Fitting a nanobody to ABC-three component system middle component 7

The surface this nanobody covers is mostly helical, with hydrophobic and aromatic side chains lying among acidic ones. It belongs to ABC-three component system middle component 7, a protein from Gammaproteobacteria. All structures and binding effects here are computed, and none has been measured.

Target sequence: MITPTKFTSLNESVLGKAPVILQALDASMSIHKLYSLVEKRFEDAGEFLYAIDVLYVLDAIQVDLVTGMVHKC

Starting nanobody: QVQLQESGGGLVQPGGSLRLSCAASGRIFSLHVKSWFRQAPGKEREFVAVASFRLGLRFYADSVQGRFTVSRDDAKNTVYLQMNSLKPEDTAVYYCAIKDLESDGGILRYWGQGTQVTVSA

Numbering runs sequentially along each chain, without an antibody scheme. At the start, the nanobody's CDR2 loop covers the target's L49 and its neighbors, CDR1 meets the target's Y50 and D53, and CDR3 reaches the acidic pair E43 and D44. Each mutant is made from the running best and compared with it.

Q: What happens when the nanobody gets V to K at position 33, K to H at position 99 and L to Y at position 101?

A: The calculation disfavors this mutant. Originally, V33 in CDR1 rests against the target's D53, while K99 and, faintly, L101 in CDR3 meet the target's Y50. The mutant has no reliable modelled pose, so its contacts cannot tell us which mutation is responsible.

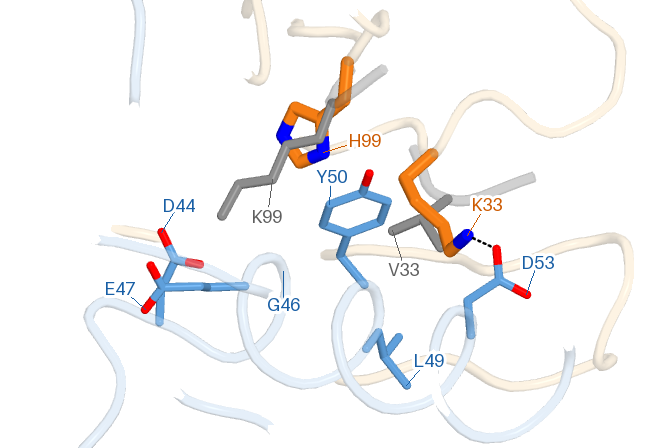
Mutations at 33 (V to K) and 99 (K to H) near target Y50 and D53, with old side chains gray, new ones orange and target residues blue. Each close-up shows one of several predicted models, with close polar atoms joined by dashes; the text goes by what most predictions agree on, which may be fewer bonds.

Q: How about S to G at position 30 with L to T at position 55?

A: This is a predicted gain, and the mutant becomes the running best. Position 30 in CDR1 has no lasting target contact either way. In CDR2, T55 keeps the target's Y56 but lets go of L65, and the nanobody's L57 picks up target V63. A smaller residue may let the loop settle, though glycine could also contribute.

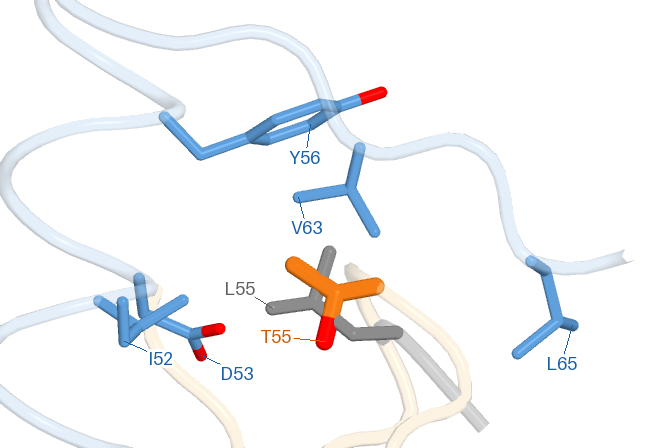
L to T at position 55, near target Y56, V63 and L65.

Q: What about H to N at position 32, R to L at position 54 and L to Y at position 108?

A: The predicted effect is positive, so all three carry forward. The pose shifts. L54 lies against the target's D53 and Y56, as arginine did, and gives up target V57, which the nanobody's L31 now reaches along with V54. N32 and Y108 only graze the target. Better hydrophobic packing around CDR1 may outweigh a lost salt bridge from the nanobody's R109 to target D44.

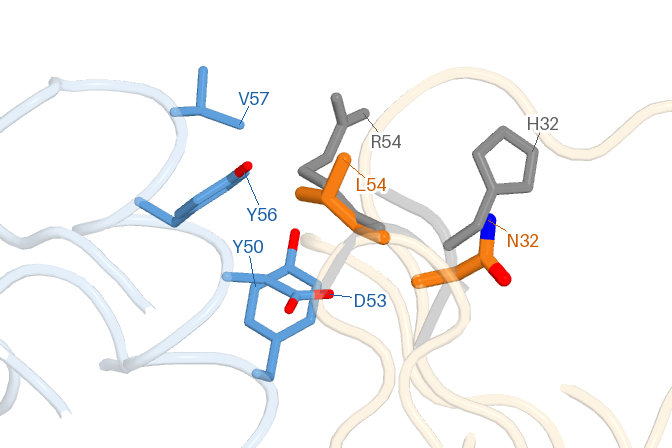
R to L at position 54 and H to N at position 32, near target Y50, D53, Y56 and V57.

Q: How does V to A at position 33 fare with E to L at position 102?

A: The result is a large predicted loss. V33 now sits against the target's L49 and Y50, and alanine retains only Y50, probably leaving a hydrophobic gap. Position 102 in CDR3 also loses its faint contact with target I2, so valine's role is not isolated.

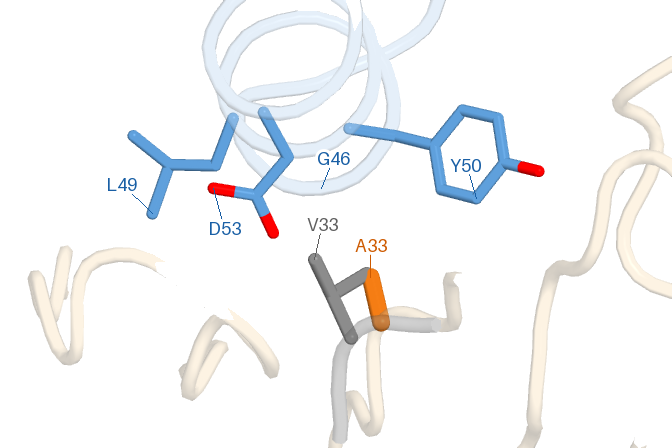
V to A at position 33, near target G46, L49 and Y50.

Q: What comes of N to Q at position 32, R to K at position 58 and G to R at position 106?

A: The mutant is disfavored by the calculation. Positions 32 and 58 remain marginal contacts. G106 in CDR3 skims the target's acidic E43 and D44, but arginine ends up near target K6, where like charges may repel. The nanobody's K99 also trades its contact with target Y50 for a salt bridge to D44.

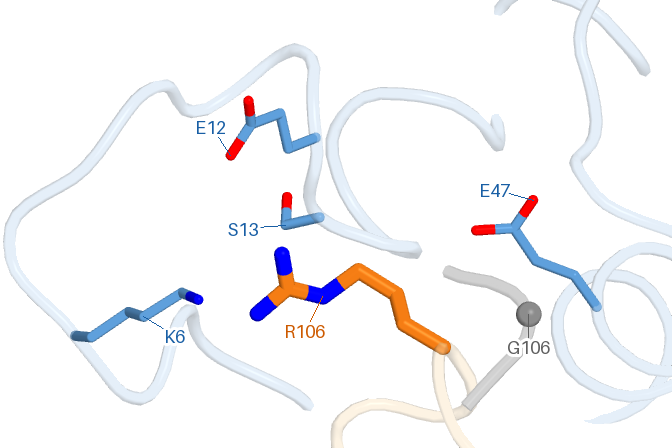
G to R at position 106 near target K6 and E47, with the old binder laid onto the new pose.

Q: What if we make F to S at position 59 and D to S at position 104?

A: The predicted effect is negative. The ring of F59 in CDR2 nestles among the target's I31, H32, Y35, A45, F48 and L49, whereas serine just brushes A45 and L49. Position 104 in CDR3 is peripheral before and after, making the missing ring the likelier cause.

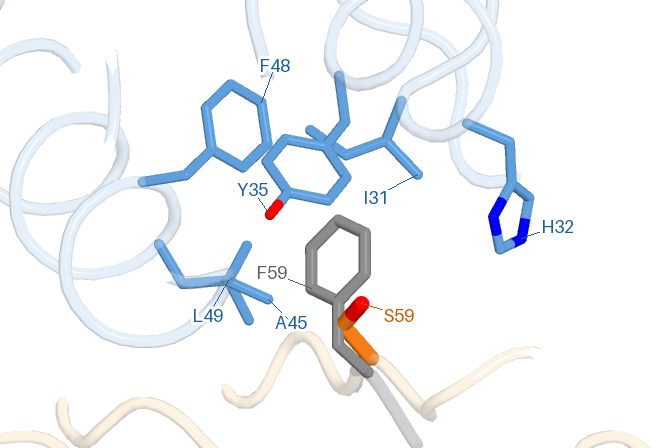
F to S at position 59, among target I31, H32, Y35, A45, F48 and L49.

Q: And L to W at position 54, L to H at position 57 and L to R at position 101?

A: The calculation strongly disfavors them. W54 gains the target's V57 and a backbone hydrogen bond to D53, but leaves Y56. H57 keeps leucine's target partners, I31, L49 and V63, which may suit a polar ring poorly. R101 preserves a backbone hydrogen bond to target Y50. The cost cannot be pinned on one mutation.

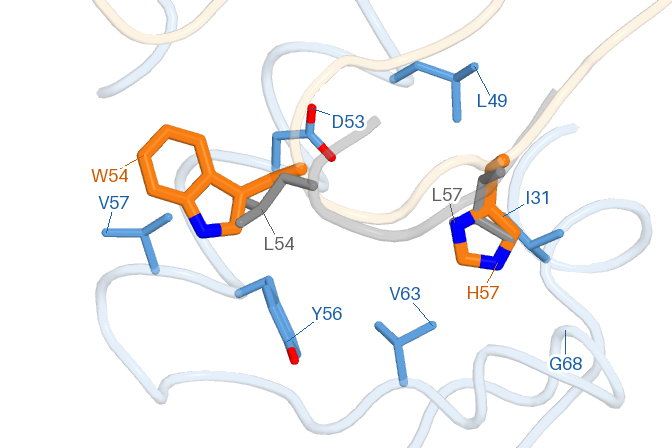
L to H at position 57 and L to W at position 54, near target I31, L49, D53 and Y56.

Q: How does CDR3 take L to G at position 101, D to L at position 104 and G to Y at position 105?

A: The prediction is essentially unchanged, and the running best stays. G101 keeps the backbone hydrogen bond to target Y50, while L104 has no stable contact. Y105 loses glycine's backbone hydrogen bond to target E47 and only grazes E43. Opposing effects could be cancelling.

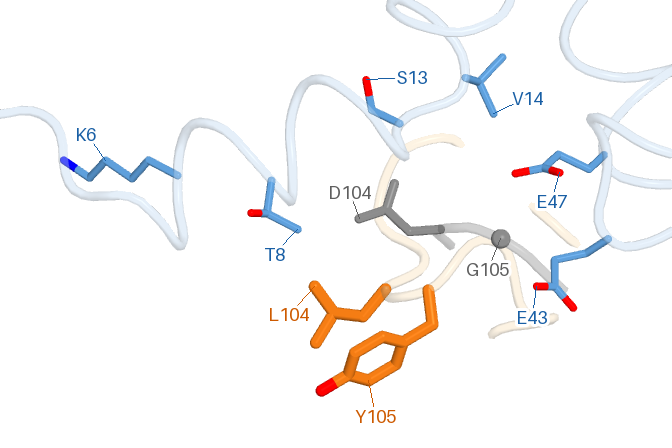
G to Y at position 105 and D to L at position 104, near target S13, E43 and E47.

Q: What does F to S at position 59 do alone?

A: It produces a large predicted loss. Serine again abandons the target's I31, H32, Y35 and F48, and new hydrogen bonds from CDR2 to target D53 do not compensate. This isolates the value of F59, which presumably comes from burying a broad nonpolar surface. The contacts do not explain why the earlier double mutant suffered less.

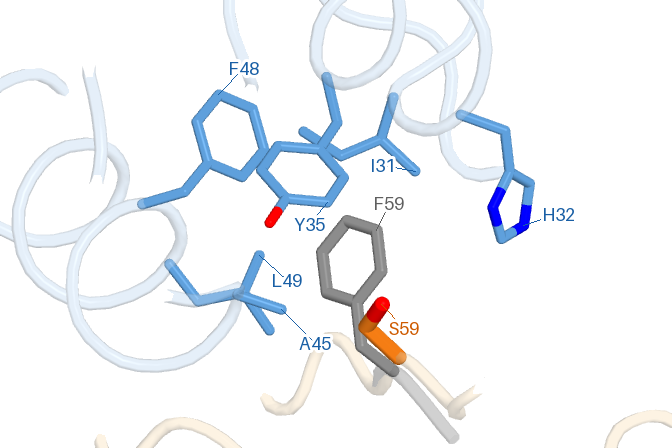
F to S at position 59, facing target I31, H32, Y35, A45, F48 and L49.

Q: What follows from S to Y at position 52 and D to N at position 100?

A: The predicted effect is strongly negative. S52 in CDR2 lies against the target's L49 and hydrogen-bonds to D53, while D100 in CDR3 hardly reaches target Y50. Tyrosine may be too bulky for serine's place, but no credible pose emerges to support that guess.

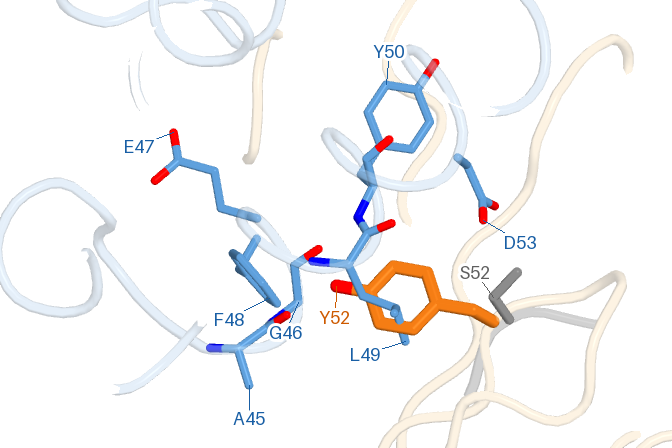
S to Y at position 52 near target L49 and D53, with the mutant laid onto the earlier design's pose.

Q: What about T to G at position 55, E to D at position 102 and Y to K at position 108?

A: A large loss is predicted, and the mutant's placement is uncertain. T55 had contacted the target's Y56 and V63, while E102 and Y108 were on the fringe. Glycine removes that side chain and may loosen CDR2, although the other mutations could matter too.

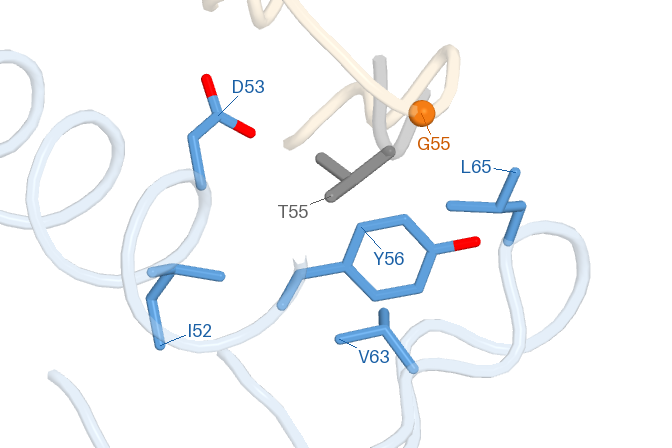
T to G at position 55, near target Y56 and V63.

Q: How does CDR2 respond to T to H at position 55 and L to F at position 57?

A: The calculation disfavors the pair. Both keep their old partners and add more: H55 reaches target L65 and hydrogen-bonds to D53, and F57 reaches target G68. However, the nanobody's S52 loses its hydrogen bond to D53, and L54 leaves target Y56. The bigger rings may displace their neighbors.

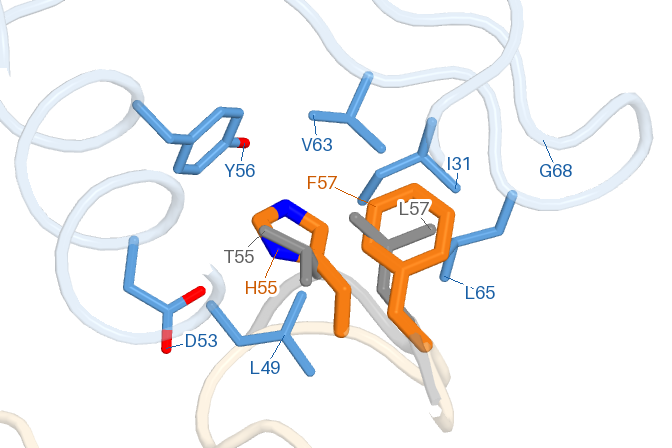
L to F at position 57 and T to H at position 55, near target D53, V63, L65 and G68.

Q: What does L to G at position 101 do by itself?

A: It is favored by the calculation and joins the running best. The backbone hydrogen bond to target Y50 persists, so the contacts do not explain the gain. That bond needs no side chain, and glycine may help CDR3 adopt a comfortable shape.

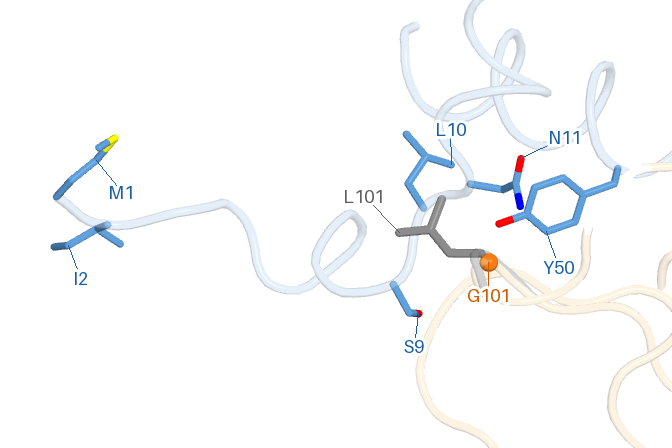
L to G at position 101, near target L10 and Y50.

Q: What about R to T at position 58 with D to L at position 104?

A: The predicted effect is neutral, and neither is kept. Position 58 in CDR2 skims the target's H32 either way, and position 104 gives up a faint contact with target S13. Both seem to contribute little to the interface.

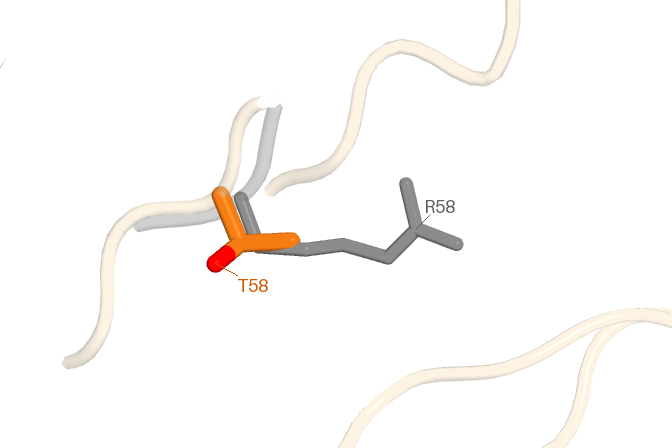
R to T at position 58, with no target residue close enough to draw.

Q: And F to Y at position 29, R to L at position 58 and G to Q at position 105?

A: Together they give a predicted loss, which the contacts leave unexplained. Position 29 in CDR1 has no persistent target partner, L58 still grazes target H32, and Q105 remains loosely near target S13 and E47. The cost might lie in loop shape.

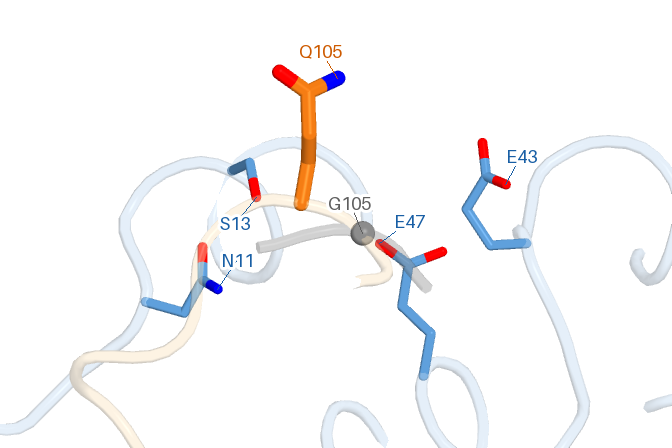
G to Q at position 105, near target S13, E43 and E47.

Q: How do L to I at position 57 and G to Y at position 105 fare?

A: This mutant is disfavored by the calculation. I57 keeps the target's I31, L49 and V63, and Y105 settles against target E12 and S13, where glycine made only light contact nearby. But the nanobody's L31 loses target Y50, D53 and V54, suggesting that these mutations disturb CDR1 from a distance.

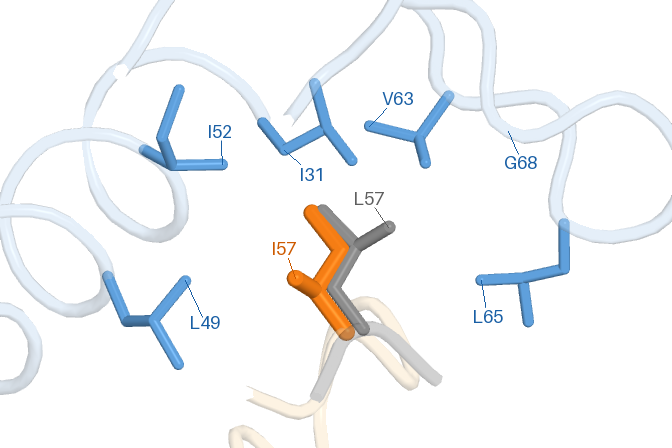
L to I at position 57, near target I31, L49 and V63.

The best design overall carries G30, N32, L54, T55, G101 and Y108. It is a large predicted gain over the start, with moderate confidence in the modelled interface.

Final nanobody: QVQLQESGGGLVQPGGSLRLSCAASGRIFGLNVKSWFRQAPGKEREFVAVASFLTGLRFYADSVQGRFTVSRDDAKNTVYLQMNSLKPEDTAVYYCAIKDGESDGGIYRYWGQGTQVTVSA

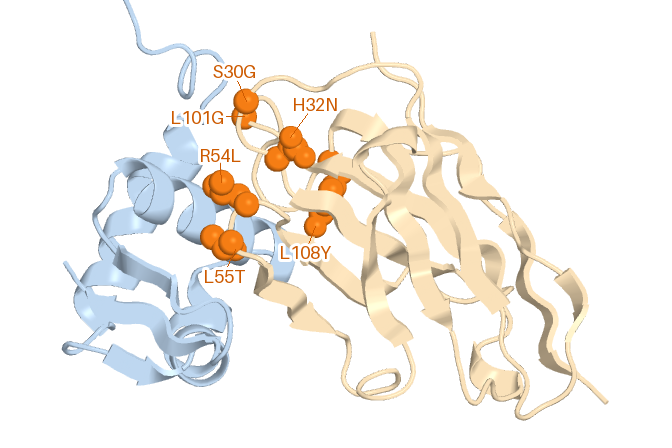
The final complex, with the target pale blue, the nanobody pale orange and side chains that differ from the start as orange spheres.

For this target, the predictions favor hydrophobic coverage around its L49 and Y50. The clearest preference is for the nanobody's F59, whose ring lies among target I31, H32, Y35, A45, F48 and L49. The nonpolar L31, V33, F47, V50, L54 and L57 of the nanobody extend that coverage, with K99 against target Y50. Small polar residues appear to suit positions 52 and 55, where serine hydrogen-bonds to target D53 and threonine meets Y56 and V63. Glycine is favored over leucine at position 101, where the backbone bonds to target Y50.

The predictions argue against replacing the ring at 59 with serine. More tentatively, because these mutations came in groups, they discourage shrinking 33 or 55, adding bulk at 52, 54, 55 or 57, and placing positive charge near the target's K6.